User: I have a nanobody and its target, an HNH nuclease domain-containing protein.

Target: MKPIDRFNSKVKPKGSCLEWQASRFSSGYGQFFADGKNHRAHRWLYEHVNGKLSDGLVVRHTCDNPACVNIEHLEVGTQQDNINDKVLRGRQLRGENHGRALLTREDVERIRESNETHRELAKRFSVSEGCINNIKLRRTWK

Starting nanobody: EVQLVESGGGLVQAGGSLRLSCVASGITLSNRAMAWYRQPPGNERDWVATIQVEILLYADSVKGRFTVSRDNAKNTLYLQMNSLEPEDTATYYCWDYSNEIWGQGTLVTVSS

Computed backbone of the complex, before any changes:
Amino acid sequence: MKPIDRFNSKVKPKGSCLEWQASRFSSGYGQFFADGKNHRAHRWLYEHVNGKLSDGLVVRHTCDNPACVNIEHLEVGTQQDNINDKVLRGRQLRGENHGRALLTREDVERIRESNETHRELAKRFSVSEGCINNIKLRRTWK
Amino acid sequence: EVQLVESGGGLVQAGGSLRLSCVASGITLSNRAMAWYRQPPGNERDWVATIQVEILLYADSVKGRFTVSRDNAKNTLYLQMNSLEPEDTATYYCWDYSNEIWGQGTLVTVSS
Repeated sequence: MKPIDRFNSKVKPKGSCLEWQASRFSSGYGQFFADGKNHRAHRWLYEHVNGKLSDGLVVRHTCDNPACVNIEHLEVGTQQDNINDKVLRGRQLRGENHGRALLTREDVERIRESNETHRELAKRFSVSEGCINNIKLRRTWK
Repeated sequence: EVQLVESGGGLVQAGGSLRLSCVASGITLSNRAMAWYRQPPGNERDWVATIQVEILLYADSVKGRFTVSRDNAKNTLYLQMNSLEPEDTATYYCWDYSNEIWGQGTLVTVSS
């Protein structure tokens, strides 16, 4: 059986995602064995379609589902971009006990461009009014 | 604006064949994850088939009878339905996973 056929047998639709149904790494990424080693399923598929990526590049999800293998939900980045995204989104902090929402750079730009009050922005982005104030004053997020 | 327009539905006798088309505008279909769903009268939409690049997935009820494909030059998704059964009677929809957009639907009626 060709690796792509084995791969396909382990995928099912879930909403807008195509979700991996077999074993996963502790990170939540799908685990696919091929060519004598375990691969991250989404990276294996991306490289199967688009060609091999250099070692310094990673394949990131644009959706909230680390087990997704929908190519339209995947993008290439550097390891530093992936680390920064984890810190900003809190995804690797799974079940954050403080319950705090983490902002992205996109959210910060939206906040800075908005005409809404600090109170309205704090509510919409689930942060304190002080957080909004610091963003608008560029005390955070330069 | 992204739009999906299904066509090709109609009345067909059991055992017959029918090909549905889904023409896309506002997006390019090549390499995108697309699907066919169907909604039998009075029921929920059921997944039928999915295409993503080389990946072709089928519901168990249609495997071996239905084939999903696309023509990139015409920006059109197809569903070839063979050996149709009365249970295949439904409104058929195409679906774009990335934009989460449905088409308008095309009715297929399979008579016994």

How does the starting design sit on the target?

Expert: The prediction cannot place it with any certainty. None of these binders has been made or tested, so every structure and binding effect here is computed. Residues are numbered sequentially along each chain, without an antibody numbering scheme.

User: The first step is Y97F. How does its predicted affinity compare with the starting design's?

Expert: It falls short. The swap removes the hydroxyl from Tyr97 in the binder's CDR3. Neither version has a reliable placement, so contacts cannot explain the loss. The starting design stays.

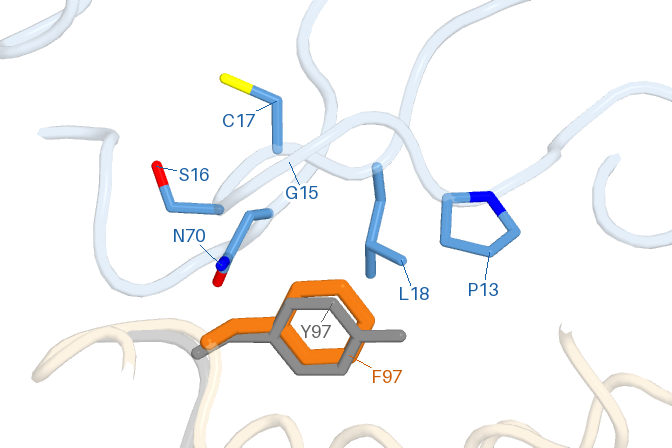
Y97F near target Pro13, Ser16 and Leu18, with the old side chain gray, the new one orange and target residues blue. Only one of the repeated predictions is pictured each time, with dashes for its possible hydrogen bonds; a bond that most other predictions lack is treated as absent in the text.

User: How is predicted binding affected by N31W?

Expert: Positively. The binder now settles onto the target, with Trp31 in CDR1 lying against target Glu72 and Ser128. The indole offers a much broader surface than asparagine, which may help anchor the loop. This becomes the best design so far.

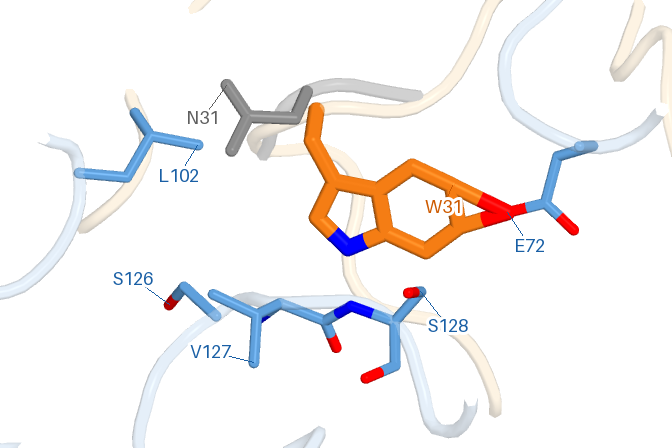
N31W near target Glu72 and Ser128, with the old binder laid onto the new pose.

User: Would you class A33R as affinity-enhancing, affinity-reducing or neutral?

Expert: Strongly affinity-reducing, by prediction. Ala33 in CDR1 only grazes target Leu18 and Asn70, and with arginine the binder has no dependable position. A long, charged side chain probably cannot fit so near these residues. The swap is dropped.

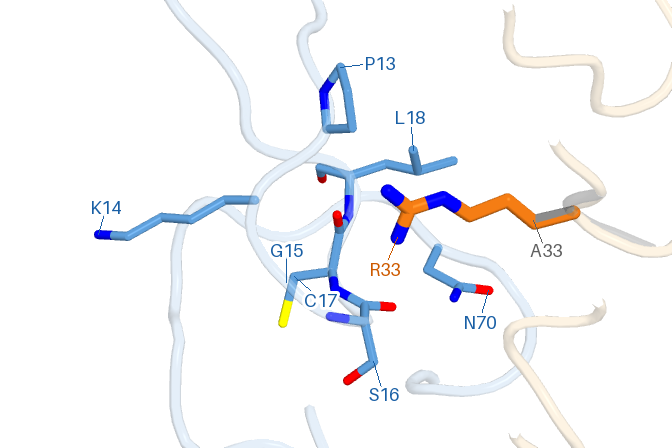
A33R laid onto the earlier design's pose, near target Leu18 and Asn70.

User: Tighter or looser binding after Y97F, now with Trp31 in place?

Expert: Looser, the prediction says. The binder's Tyr97 rests against target Pro13, Ser16 and Leu18, while the phenylalanine version cannot be placed reliably. The tyrosine shows no hydrogen bond to the target, so the contacts leave the cause open. Tyr97 stays for the next step.

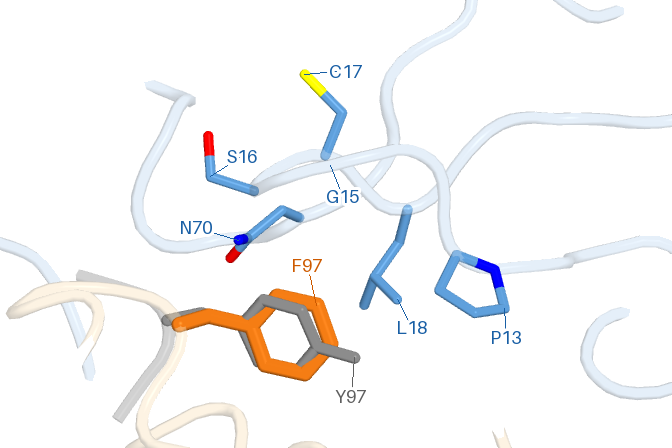
Y97F beside target Pro13, Ser16 and Leu18.

User: How does T28S/S98G compare with the best design so far?

Expert: Its predicted affinity is lower. Thr28 in CDR1 leans on target Ser126, and Ser98 in CDR3 brushes target Glu72. With both swaps, the placement becomes uncertain. Serine gives up a methyl group and glycine makes a loop more flexible, so either could be responsible. Neither is kept.

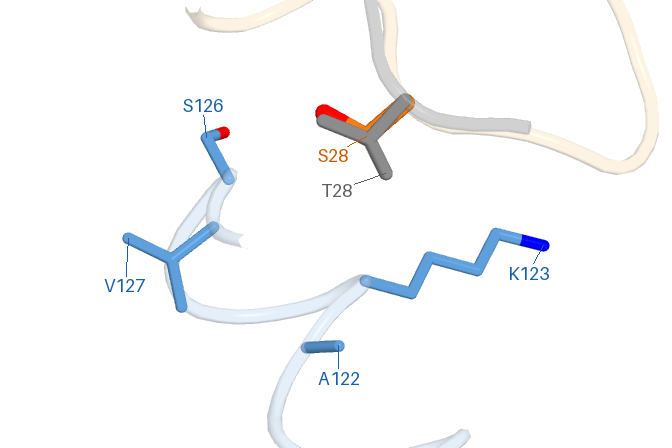
T28S laid onto the earlier design's pose, near target Ser126 and Val127.

User: What does T28W do to binding?

Expert: It is predicted to weaken it. Replacing the compact threonine beside target Ser126 with a large ring leaves the binder without a clear docking position. The spot may have little room to spare, so Thr28 remains.

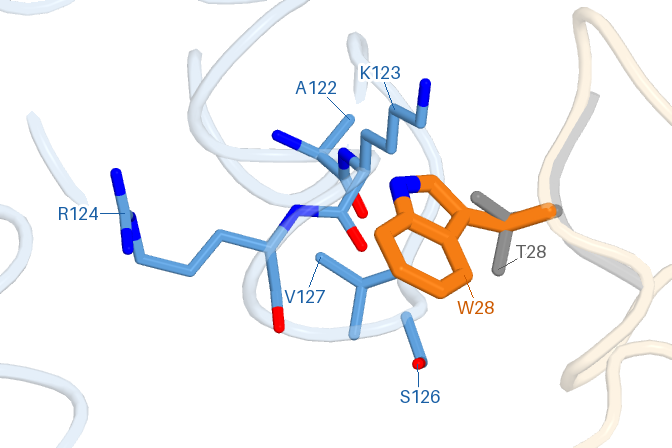
T28W laid onto the earlier design's pose, near target Lys123 and Ser126.

User: Is R32K enhancing, reducing or neutral?

Expert: About neutral in predicted affinity. Arg32 in CDR1 lies along target Glu72 and forms a salt bridge with it, and lysine does both too. Either long, positive side chain seems able to serve this acidic residue. With no clear gain, Arg32 stays.

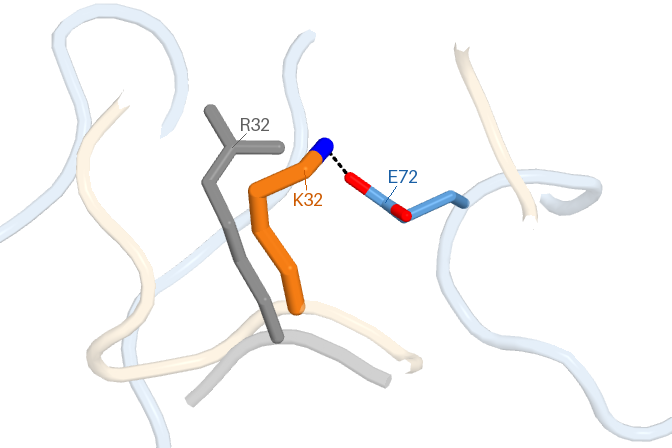
R32K beside target Glu72.

User: Tighter or looser after S30Q?

Expert: Looser, as modelled. Ser30 in CDR1 hydrogen-bonds to the backbone of target Ser126, and the glutamine variant has no settled placement. Glutamine can also form hydrogen bonds, but its extra length may prevent this one. The binder keeps Ser30.

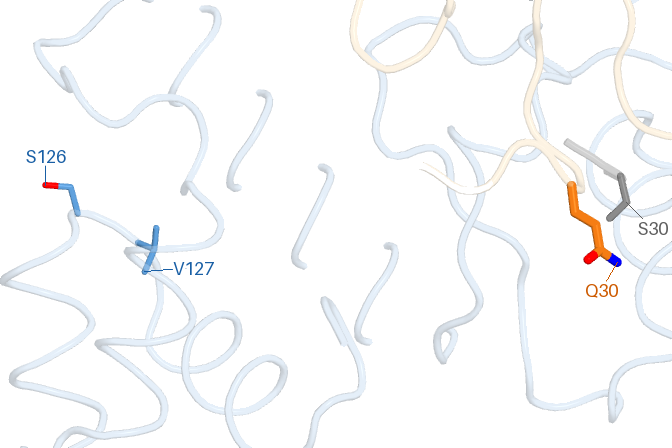
S30Q near target Ser126 and Val127.

User: How does T28W/I55N measure up against the best design so far?

Expert: It falls far short in predicted affinity. Besides Thr28's contact with target Ser126, this step disturbs Ile55 in CDR2, which nestles against target Phe7, Asn8 and Leu45. The variant cannot be placed with confidence. T28W alone costs less, suggesting that a polar asparagine against this largely hydrophobic patch adds to the damage. Both swaps are discarded.

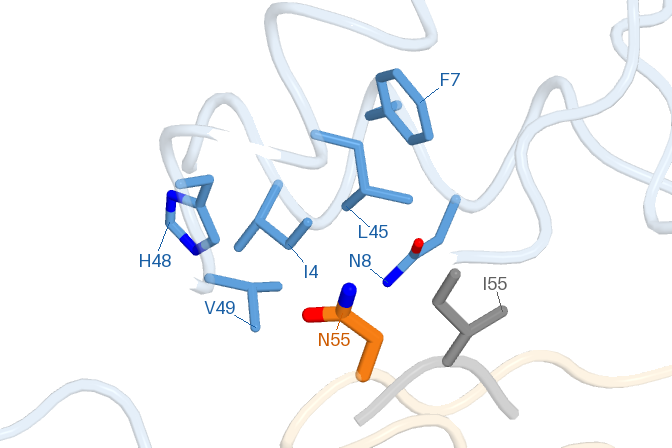
I55N near target Phe7, Asn8 and Leu45.

User: How is binding affected by R32N?

Expert: Negatively, according to the prediction, and the binding position becomes unclear. Asparagine is short and uncharged, so it cannot reproduce Arg32's salt bridge to target Glu72. Since lysine is tolerated, charge and reach are probably what count in this design. Arg32 is retained.

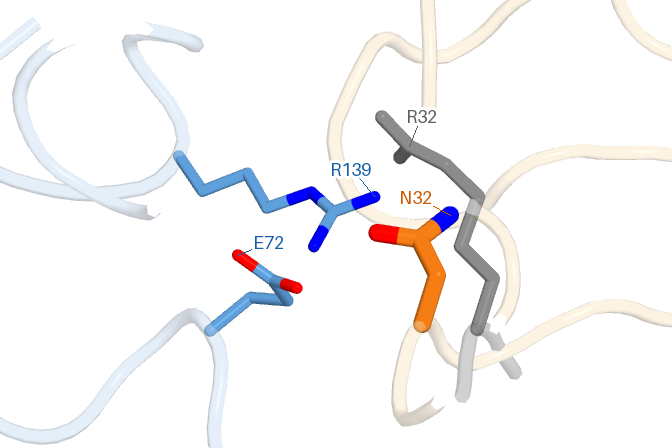
R32N near target Glu72 and Arg139.

User: Which class does T50V fall into?

Expert: It is predicted to be strongly affinity-enhancing. Thr50 in CDR2 makes only glancing contact with target Pro13 and Leu18, whereas valine sits firmly against both. The swap trades a hydroxyl for a methyl at nearly the same size, which likely suits these nonpolar partners.

Its neighbors adjust too. The binder's Gln52 gains a hydrogen bond to target Asn70, while losing its contact with Leu18 and its bond to the Val69 backbone. The binder's Ile55 leaves target Asn8 and meets Leu18. The best design so far now carries Trp31 and Val50.

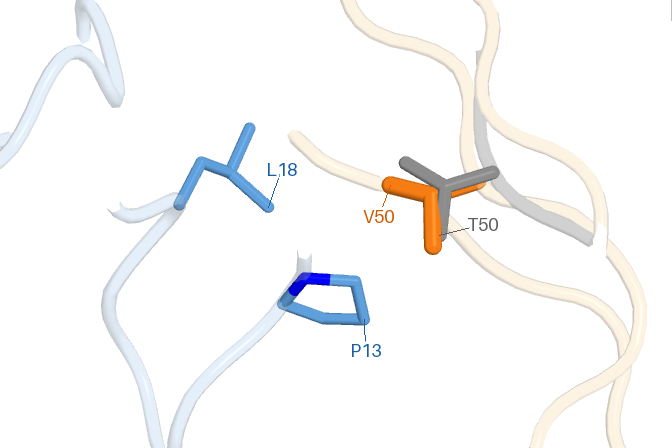
T50V beside target Pro13 and Leu18.

User: Tighter or looser with L57N?

Expert: Much looser, by prediction. Leu57 in CDR2 lies across target Asn8, Val11 and Lys12, and with asparagine no reliable placement emerges. A polar amide is probably a poor substitute for leucine against valine and the hydrocarbon part of lysine. Leu57 stays.

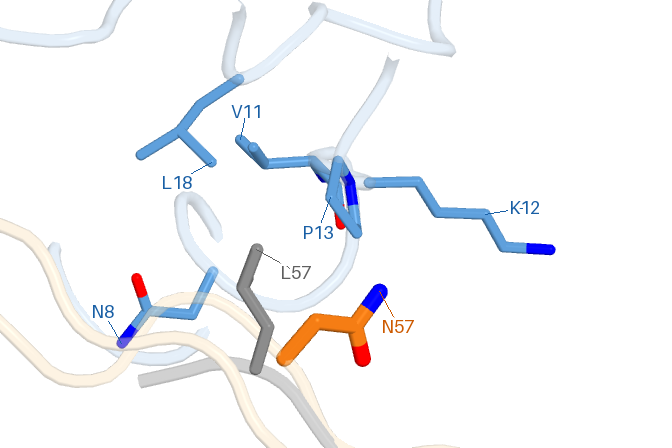
L57N laid onto the earlier design's pose, near target Asn8, Val11 and Lys12.

User: How does A33R compare with the best design so far, now that Val50 is present?

Expert: Its predicted binding is again far weaker. The binder's Ala33 now lightly touches target Asn70 and Glu72, and arginine once more leaves the docking uncertain. A nearby negative charge apparently cannot make up for the bulk, so the swap is set aside.

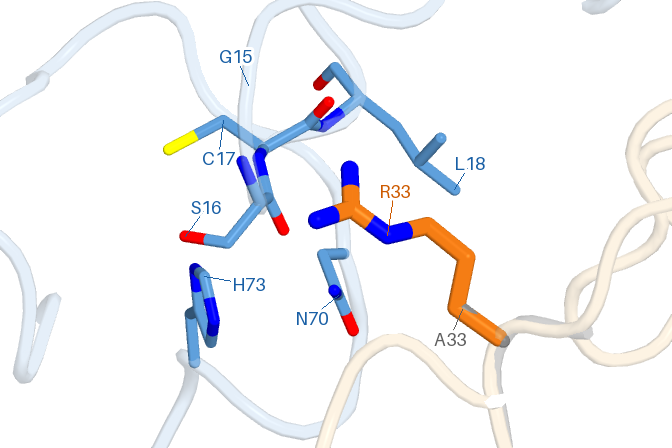
A33R laid onto the earlier design's pose, near target Leu18 and Asn70.

User: How is binding affected by S30L?

Expert: Hardly at all, in the prediction. In the current design, the binder's Ser30 no longer holds a consistent contact with the target, and leucine finds none either. That may explain why a larger side chain is tolerated here when glutamine earlier was not. Ser30 is left as it is.

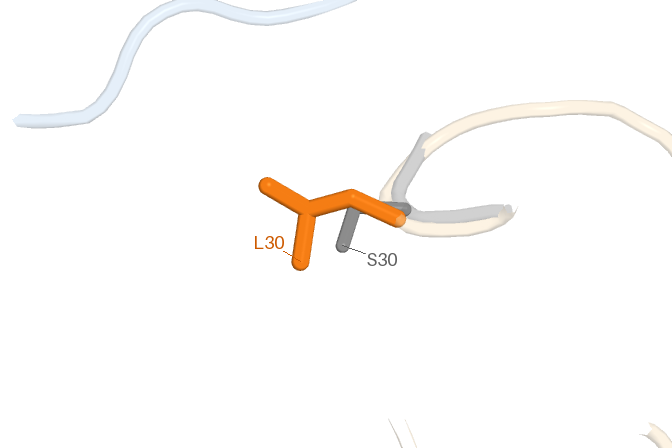
S30L with the old binder laid onto the new pose and no target residue close enough to draw.

User: Enhancing, reducing or neutral for S98R?

Expert: The predicted affinity is sharply reduced. The binder's Ser98 hydrogen-bonds to target Glu72. Arginine instead lies against that glutamate and forms a salt bridge, but the binder shifts. Its Arg32 loses both its contact and its salt bridge with Glu72, and its Val50 comes away from target Pro13.

Binder Ala33 moves against Glu72, and Gln52 regains target Leu18 and the Val69 backbone, evidently without compensating. The new salt bridge seems merely to displace an existing one while disturbing a good hydrophobic fit. Ser98 stays.

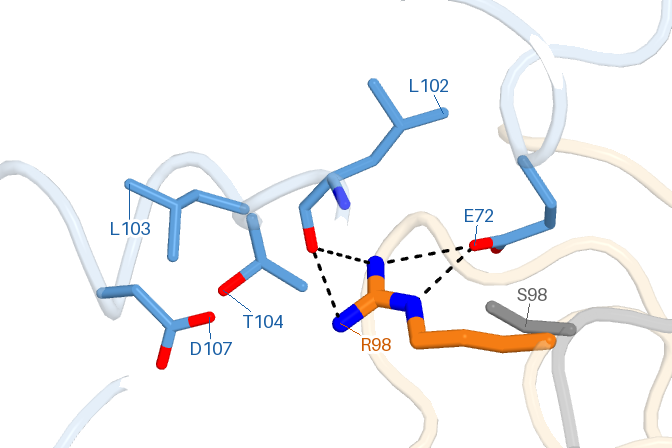
S98R near target Glu72 and Leu102, with the old binder laid onto the new pose.

User: Tighter or looser after A33T/Y97F?

Expert: Tighter, as predicted, and both swaps are kept. Where the binder's Ala33 only skims target Asn70 and Glu72, threonine fits against both and against Leu18. It hydrogen-bonds to Asn70 and makes a backbone hydrogen bond with Glu72. The binder's Tyr97 contacts target Ser16, while Phe97 also reaches Pro13, Cys17 and Leu18.

Elsewhere, binder Gln52 trades its bond to target Asn70 for contact with Leu18 and a bond to the Val69 backbone, and binder Val53 meets target Ala101. Binder Arg32 stops resting on target Glu72, and binder Glu54 leaves target Ile4.

Threonine's small size and hydroxyl plausibly suit this partly polar spot, but neither swap is tested alone in this design, so the credit cannot be divided. Y97F's earlier losses suggest that its effect depends on the surrounding residues.

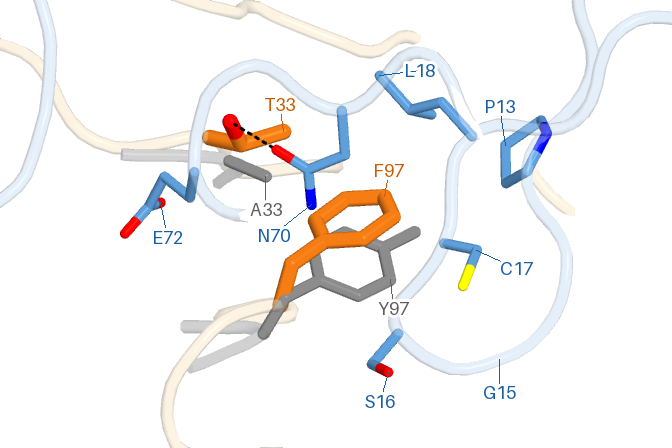
A33T/Y97F near target Pro13, Ser16, Leu18, Asn70 and Glu72.

User: Which design is best overall?

Expert: The one carrying N31W/A33T/T50V/Y97F. It is predicted to bind far better than the start, and its modelled interface is confident.

Final nanobody: EVQLVESGGGLVQAGGSLRLSCVASGITLSWRTMAWYRQPPGNERDWVAVIQVEILLYADSVKGRFTVSRDNAKNTLYLQMNSLEPEDTATYYCWDFSNEIWGQGTLVTVSS

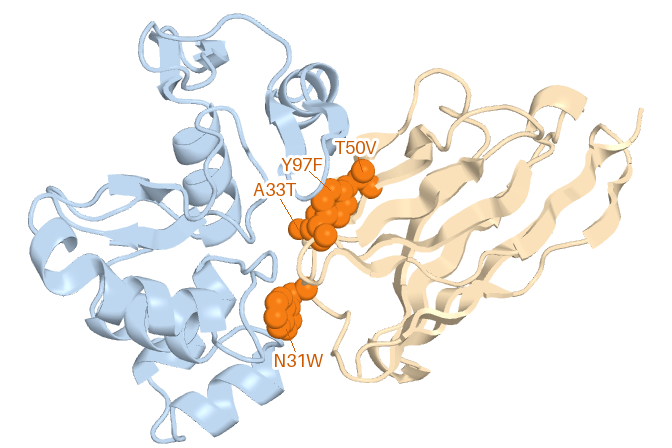
The final complex, with the target pale blue, the binder pale orange and side chains that differ from the start as orange spheres.

User: What does this target want from a binder?

Expert: The predictions favor nonpolar cover for target Pro13 and Leu18. Binder Val50 and Phe97 contact both, and framework Trp47 joins at Pro13, though phenylalanine wins only in company with Thr33 and Val50. They also favor hydrophobic side chains along CDR2, with Ile55 on target Ile4, Leu57 on Asn8 and Val11, and Val53 on Val49 and the Arg100 to Leu102 stretch. A broad aromatic suits binder position 31, where tryptophan ends up against the target loop from Asn97 to Arg100.

The target's polar loops call for well-placed hydrogen bonds. Compact binder Thr33 engages Asn70 and Glu72, and Gln52 bonds to the backbone of Val69 and Ile71. In CDR3, Trp95 bonds to the target's Gly15 backbone and Glu100 to Ser16. A long, positive side chain at binder position 32 is favored in the earlier designs, although it is not among the main final contacts.

The predictions argue against arginine at binder positions 33 and 98, tryptophan at 28, and asparagine at 32, 57 and probably 55. Above all, they favor side chains that improve the local fit without dislodging the contacts around them.